Editing a minibinder against a Rothia glucose transporter

A methionine stood out on the surface of the target, the PTS glucose transporter subunit IIABC from Rothia, where both helices of a 64-residue minibinder met it. All structures here were generated by a model, and all effects on binding were predicted from them rather than measured.

Target sequence: MFGFGKKKKAEEAPAPAEATPAGPLGEELVAPATGTYKPLTTVADPVFAQGMMGEGFAVDPSEGTVVAPVTGEIALLQDSLHAFMIRSEDGAEVLVHVGIDTVELGGRGFTSTAEIGQKVTAGEPLITVDWAKIESEIPSKEVMVIVTNSKAFGVARDDETQRPVTAGDKVANTVKK

Starting binder: QRRRRRRLRAIIILIRIIINFMEIFRERRERREEEGDEEAEEELEELLRHFLKLMFRLFPPVLQ

Computed backbone of the complex, before any changes:
């Protein structure tokens, strides 16, 4: 049996653990919600799970508060509040996508006073989600954090074990490539 | 005027996301063509369809 016959070339189907930071650690990334940390490869959307949007991680939330995962400035905030992007101080473009198919709710169940251009600190509450009201209407609650400018930045995850986290817990760093 | 600047900013972000996706997509397609794996190529095409759907959700009516 030749070894390369089966080592799956995991870069293709399940995104491999992208565990190799190439450079010095950059900005801290924190859990965007209280709940269960899980590797991005385990989320229910294949585009995110296979790393096609960039490197990142997810939380299966147990509470409704979604916090800024990084210190920076809000660059994008969808009217339905299901997604926003923060540009970090080191230039990473950090997308937060709240739940799967949540755009279909049109903002129902979501509240926020955040605005585009607002400067934020990692761990700062930005969005409140009433999960009890909406969770039966969507396939999954997963809150995903993705660094989308993947030519310039990757993500060094501290620990890929599924485990409890509290919103604001440090879980990763950006890495300049 | 402020609304136009927000729309332009969103378009620039959208373009960067698409470029990053297409780079990853091309690399994976090239690798799978070398291996001749038809099932893996089908999975890539499905990923492209899902990506297009996702872009519509993230950037609904930049053009509206």
């Amino acid at each position: 049996m030749f070894g390369f016959g089966k080592k799956k070339k995991a870069e293709e189907a399940p995104a491999p653990a992208e565990a190799t930071p190439a450079g010095p650690l950059g900005e801290e990334l924190v859990a965007p919600a209280t709940g269960t940390y899980k590797p991005l490869t385990t989320v229910a959307d294949p585009v995110f799970a296979q790393g096609m949007m960039g490197e990142g991680f997810a939380v299966d939330p147990s509470e409704g508060t979604v916090v800024a995962p990084v210190t920076g400035e809000i660059a994008l905030l969808q009217d339905s509040l299901h997604a926003f992007m923060i540009r970090s101080e080191d230039g990473a473009e950090v997308l937060v996508h709240v739940g799967i198919d949540t755009v279909e709710l049109g903002g129902r169940g979501f509240t926020s006073t955040a605005e585009i251009g607002q400067k934020v600190t990692a761990g700062e509450p930005l969005i409140t989600v009433d999960w009890a009201k909406i969770e039966s209407e969507i396939p999954s609650k997963e809150v995903m954090v993705i660094v989308t400018n993947s030519k310039a930045f990757g993500v060094a995850r501290d620990d890929e074990t599924q485990r409890p986290v509290t919103a604001g817990d440090k879980v990763a760093n950006t890495v300049k490539k | 005027q402020r609304r136009r600047r927000r729309r332009l900013r969103a378009i620039i972000i959208l373009i960067r996301i698409i470029i990053n996706f297409m780079e990853i997509f091309r690399e994976r397609r090239e690798r799978r063509e070398e291996e001749g794996d038809e099932e893996a190529e089908e999975e890539l095409e499905e990923l492209l369809r899902h990506f297009l759907k996702l872009m519509f959700r993230l950037f609904p009516p930049v053009l509206q």

That methionine, Met52, belonged to a hydrophobic patch with the target's Pro46, Val47, Phe48 and Met53. Around it lay charged target residues, including Asp45, Glu93, Asp101, Glu104 and Lys151. Each design was made by editing the best binder so far, the current lead.

The first design combined Phe21→Tyr + Leu47→Ala. Phe21, on the binder's first helix, had rested against the target's Met52, while Leu47, on the second, had covered target residues Pro46, Val47, Gln50 and Met52. Predicted affinity fell. No reliable pose emerged, so the loss of leucine's hydrophobic surface was only a possible cause.

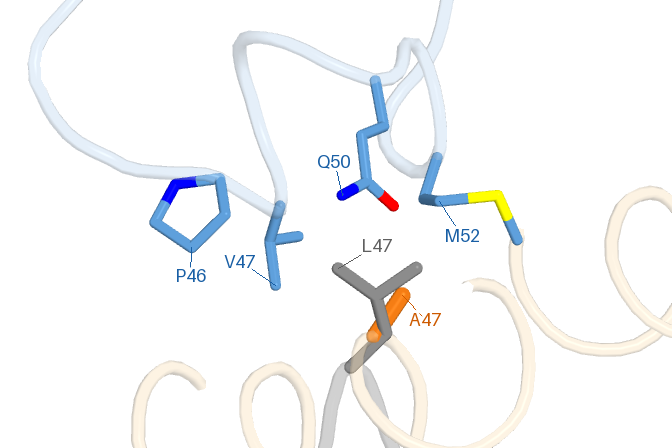
Leu47→Ala beside target Pro46, Val47, Gln50 and Met52, with the old side chain gray, the new one orange and target residues blue. Dashes in these pictures mark polar contacts in a single prediction; the text goes by what most predictions agree on, which may be fewer bonds.

Phe21→Ile + Leu54→Trp changed the ring on the target's Met52 and a leucine lying against its Val47, Phe48 and Met53. The pair underperformed the starting binder in silico and could not be placed with confidence. Tryptophan may have been too bulky, though its effect was not isolated.

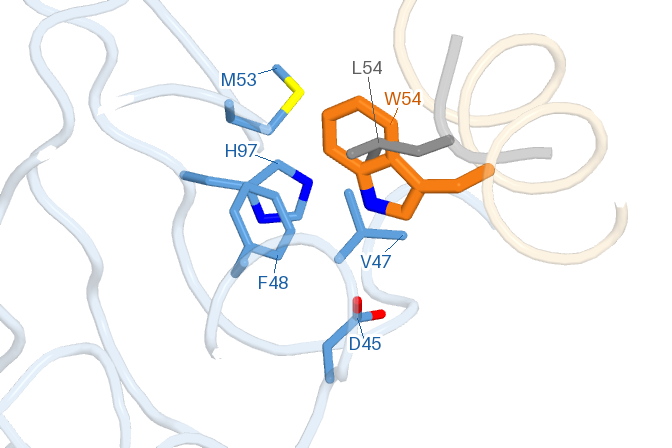
Leu54→Trp among target Val47, Phe48, Met53 and His97.

In Arg9→Lys + Leu47→Phe, the arginine had only grazed the target's Ala75 and Ile116, whereas the leucine had sat on the hydrophobic patch. Predicted affinity dropped, and the model offered no trustworthy arrangement. Since lysine preserved the charge, a poorly fitting ring at position 47 seemed the likelier cause.

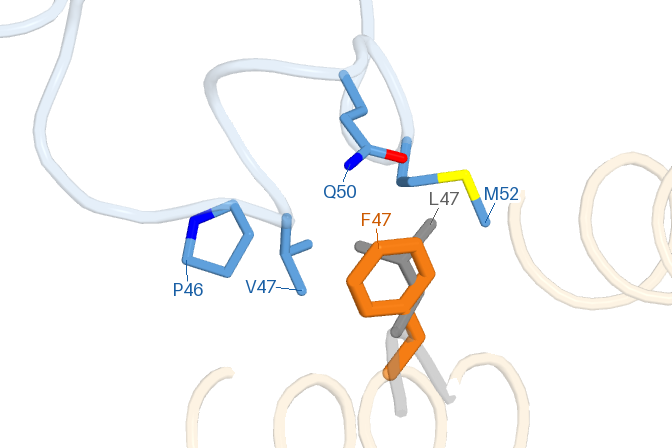
Leu47→Phe near target Pro46, Val47, Gln50 and Met52.

Next came Ile24→Lys + His50→Arg. The isoleucine had touched the target's Met52, and the histidine its Pro46 and Val47. This design outperformed the starting binder in silico and became the current lead, carrying both edits forward. Lys24 still lay on the target's Met52 and added a hydrogen bond to its Ser150, while Arg50 stayed on target Pro46 and formed salt bridges with Asp45 and Asp101. Long side chains can pack with their carbon stems and bond with their charged tips, which may have helped at either position.

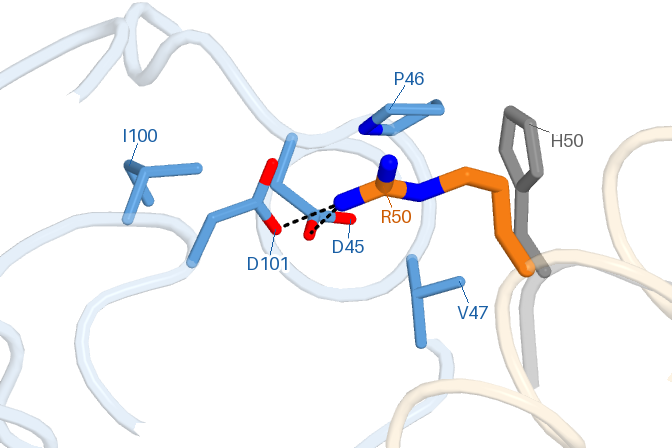
His50→Arg with target Asp45, Pro46, Val47 and Asp101.

Asn20→Glu + Leu47→Arg replaced an asparagine hydrogen-bonded to the backbone of target Thr148, and the leucine over target Pro46, Val47 and Met52. Against the current lead, predicted affinity fell. Glu20 bonded to the target's Ser150 and Arg47 to its Gln50, but the binder's Arg28 lost a hydrogen bond to that glutamine. The cost of putting a charge on a hydrophobic patch perhaps outweighed the new bonds.

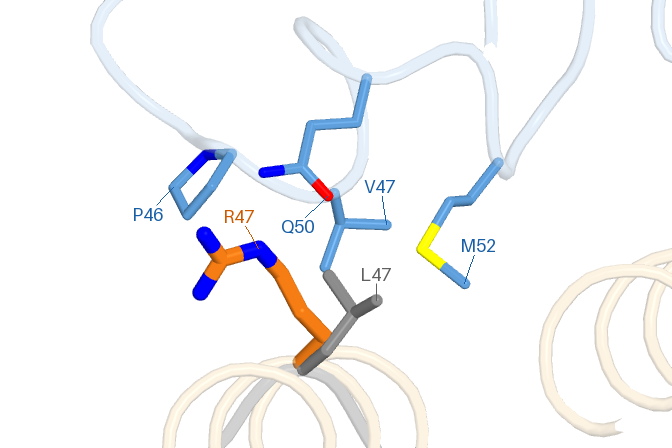
Leu47→Arg by target Pro46, Val47, Gln50 and Met52, with the old binder overlaid on the new pose.

Before Lys24→Ser + Phe59→Tyr, the lysine had engaged target Met52 and Ser150, and the phenylalanine, just past the second helix, had leaned on target Leu76. The design underperformed in silico. Ser24 kept the methionine contact without the hydrogen bond, and Tyr59 merely brushed target Gln78. Either lost interaction could have accounted for the decline.

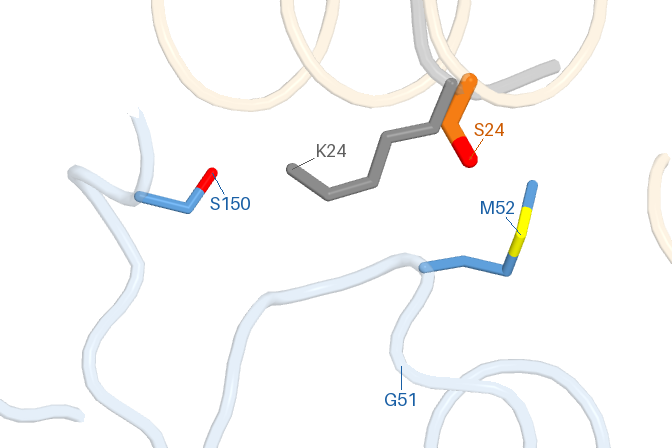
Lys24→Ser alongside target Gly51, Met52 and Ser150.

Asn20→Lys altered only the residue bonded to the target's Thr148 backbone. Predicted affinity went down. Lys20 hardly reached target Ser150 and Lys151, and those residues lost their hydrogen bond and salt bridge with the binder's Lys24 and Glu23, respectively. An extra positive charge among lysines probably disturbed its neighbours.

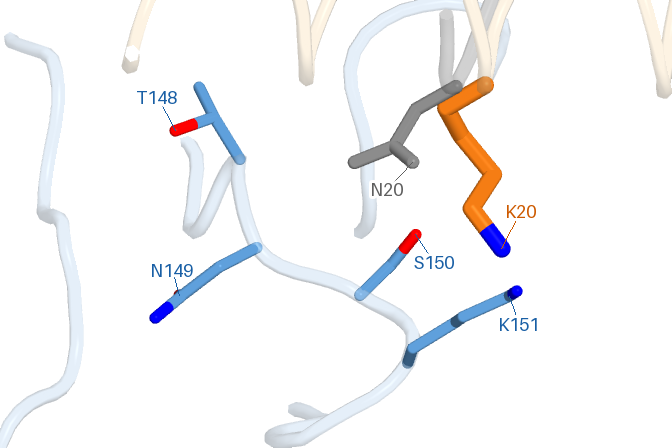
Asn20→Lys facing target Thr148, Asn149, Ser150 and Lys151.

Asn20→Asp exchanged the same backbone-bonding amide for an acid of similar size. Predicted affinity was essentially unchanged, and the current lead stayed. Asp20 made only glancing contacts. Elsewhere, binder Lys53 gained a salt bridge to target Asp101 as binder Arg57 lost one to target Glu104. The asparagine's hydrogen bond therefore looked dispensable.

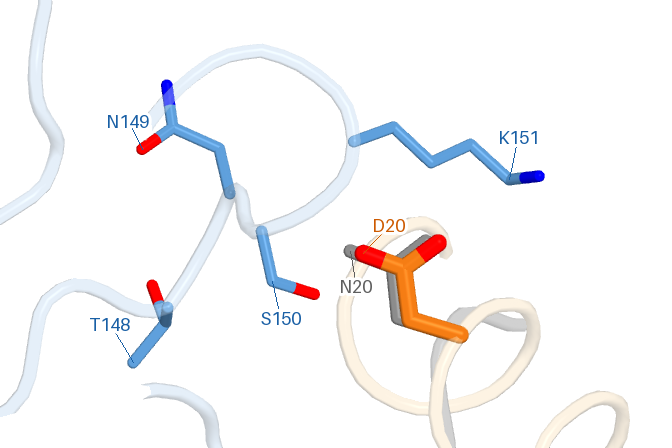
Asn20→Asp facing the target stretch from Thr148 to Lys151.

Arg28→Asn + Arg57→Lys edited one arginine hydrogen-bonded to target Gln50 and another that lay on target Val103 and paired with Glu104. The design ran about level in silico and was not kept. Asn28 scarcely met the glutamine, while Lys57 preserved the valine contact and salt bridge. This suggested that the bonds from Arg28 added little, as is common where water competes for polar groups.

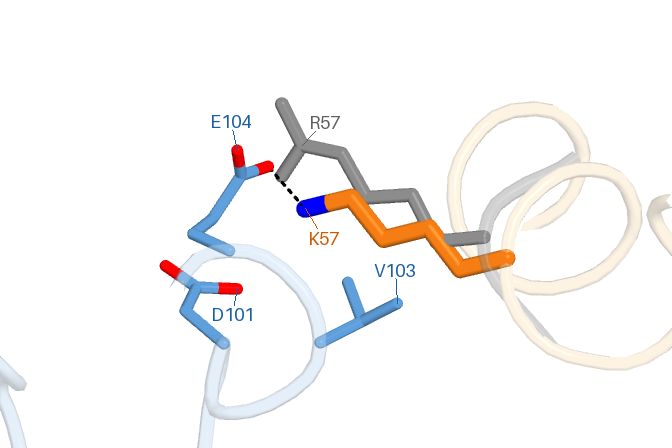
Arg57→Lys near target Asp101, Val103 and Glu104.

Asn20→Gly + Arg57→Gly removed the side chains that had met target Thr148 at one position and target Val103 and Glu104 at the other. Predicted affinity rose, and both glycines passed into the current lead. Gly20 had no lasting contact, but the backbone of Gly57 hydrogen-bonded to target Gln78. Binder Lys53 now paired with target Asp101 and binder Leu54 reached target His97, although binder Ile13 and Phe59 left target Leu76. Glycine usually destabilizes helices, but here less bulk may have let the binder settle differently. Neither edit could be credited alone.

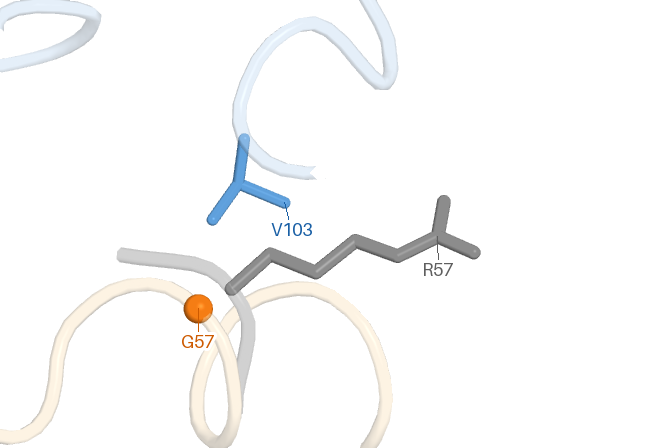
Arg57→Gly beside target Val103, with the old binder overlaid on the new pose.

Phe21→Ala cut the ring on the target's Met52 back to a methyl group. Predicted affinity held steady, and the current lead kept its phenylalanine. Ala21 barely reached the methionine, while binder Ile13 and Met55 picked up packing on target Leu76 and Met53, respectively. The ring was apparently not essential, perhaps because these contacts compensated.

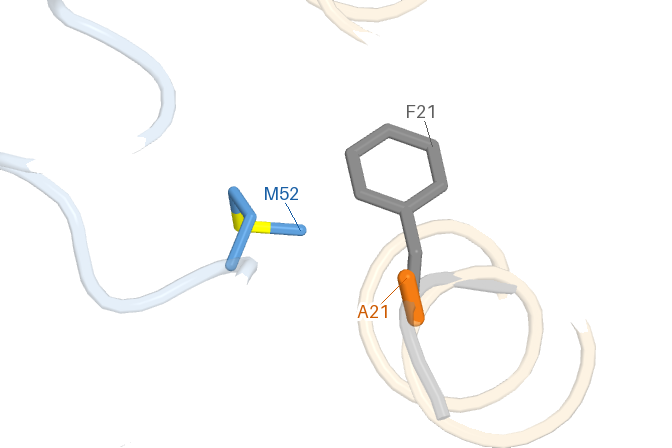
Phe21→Ala next to target Met52.

With Arg16→Leu + Phe21→Gln, the edited residues were an arginine salt-bridged to target Glu93 and the same ring on Met52. The design underperformed by a wide margin in silico, with no dependable pose. Because alanine had been tolerated at position 21, the missing salt bridge was a reasonable suspect, although a polar glutamine beside methionine could also have hurt.

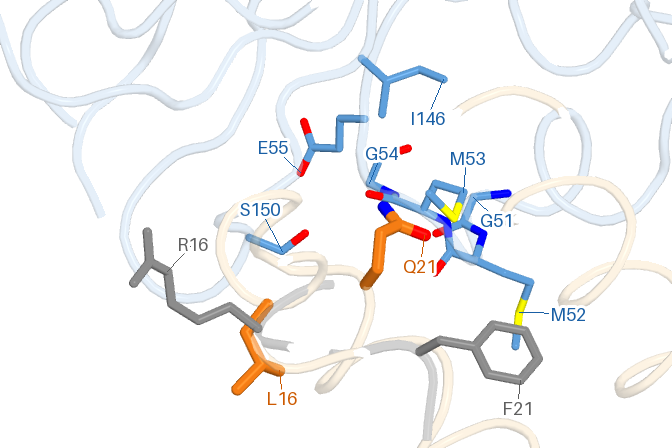
Arg16→Leu + Phe21→Gln overlaid on the earlier design's pose, with target residues including Met52, Met53, Glu55 and Ile146.

Ile17→Val + Asp37→Ser shortened a residue lying on target Met53 and Thr148 and changed a loop residue with no stable target contact. There was no clear change in predicted affinity, and neither edit was retained. Val17 kept the same partners and binder Ile13 gained contact with target Glu93, so a slightly smaller branched side chain seemed sufficient.

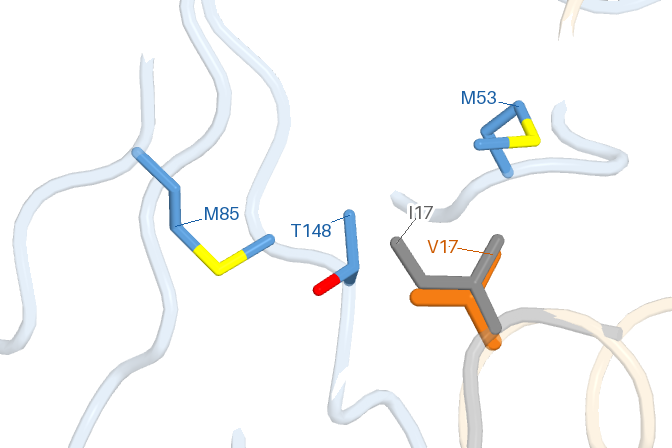
Ile17→Val amid target Met53, Met85 and Thr148.

Phe21→Leu + Lys24→Glu changed neighbours that both touched target Met52, the lysine also bonding to target Ser150. Predicted affinity fell sharply, and the binder's placement became uncertain. Given the tolerance for alanine at position 21, charge reversal at position 24 was the more plausible cause, though it was never tested alone.

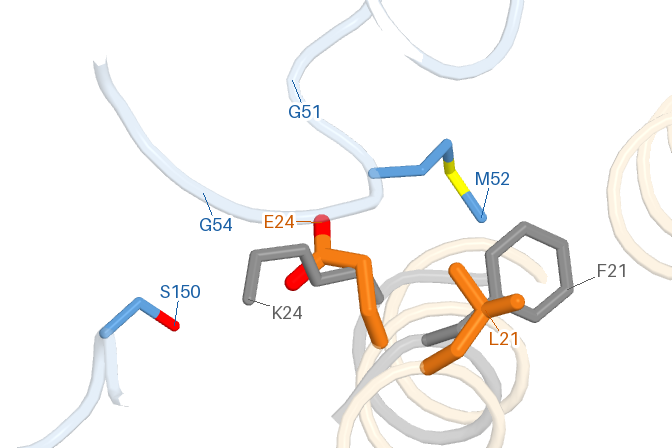
Phe21→Leu + Lys24→Glu around target Gly51, Met52, Gly54 and Ser150.

In Glu46→Gln + Phe51→Leu, the glutamate had skimmed target Pro46 and the phenylalanine had spanned target Val47 and Met53. This design greatly underperformed the current lead in silico. Gln46 made no persistent contact, and Leu51 reached only the methionine. Binder Gly57 also lost its bond to target Gln78, though binder Ile13 regained target Leu76. The aromatic ring had probably helped seat the second helix, but the accompanying edit could not be excluded.

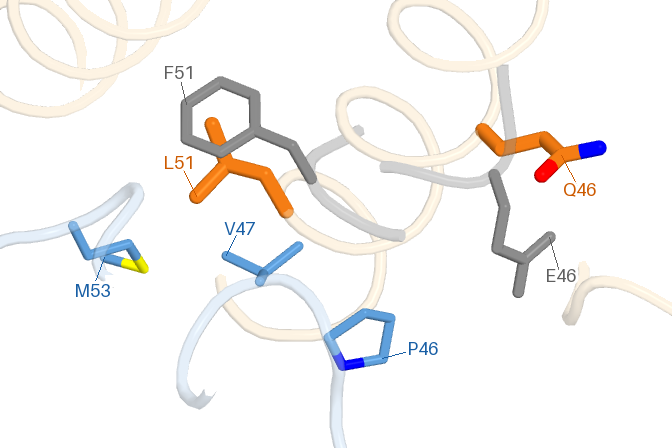
Glu46→Gln + Phe51→Leu with target Pro46, Val47 and Met53.

Phe56→Arg changed a second-helix residue that had no consistent contact with the target. Predicted affinity rose, making this design the current lead. Arg56 found no steady partner either, and binder Ile13 gained packing on target Glu93. These contacts did not readily explain the rise, although a charged side chain may have suited an exposed position better.

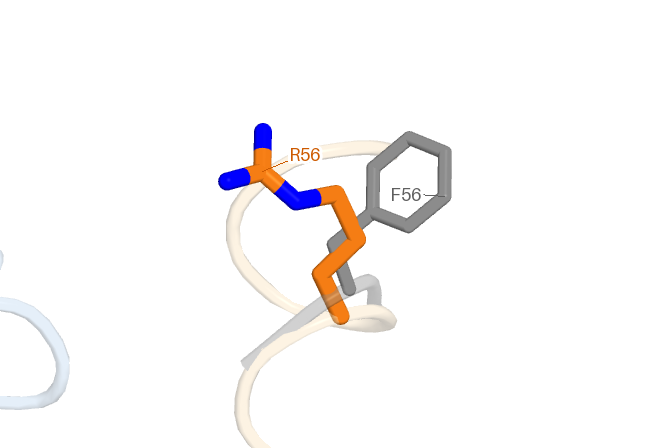
Phe56→Arg, with no target residue near enough to be drawn.

That design was the best overall. It carried Asn20→Gly + Ile24→Lys + His50→Arg + Phe56→Arg + Arg57→Gly and far outperformed the starting binder in silico, with a confidently modelled interface.

Final binder: QRRRRRRLRAIIILIRIIIGFMEKFRERRERREEEGDEEAEEELEELLRRFLKLMRGLFPPVLQ

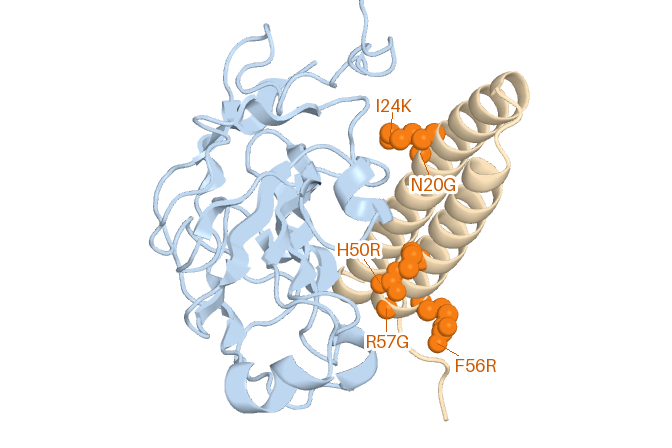
The whole final complex, with the target pale blue, the binder pale orange and side chains that differ from the start as orange spheres.

Against this target, the predictions favored a hydrophobic centre, with binder Leu47, Phe51 and Leu54 covering the target's Pro46, Val47, Phe48, Met52 and Met53. Every design that changed one of them underperformed, although each included a second edit. Isoleucine or valine served at binder position 17, and position 21 accepted phenylalanine or alanine.

Around that centre, they favored complementary charges: binder Arg50 facing target Asp45 and Asp101, binder Lys53 facing target Asp101 and Glu104, binder Arg16 facing target Glu93, and binder Glu23 facing target Lys151. They also favored arginine at binder position 56, glycines together at 20 and 57, and lysine at 24. In the final model, Lys24 lay on target Met52 without its Ser150 bond, and the backbones of binder Gly57 and Leu58 bonded to target His82 and Gln78, respectively. The predictions argued against lysine at binder position 20 and, less certainly because the edits were paired, against serine or glutamate at 24, removing Arg16, and shrinking, enlarging or charging the central residues at 47, 51 and 54.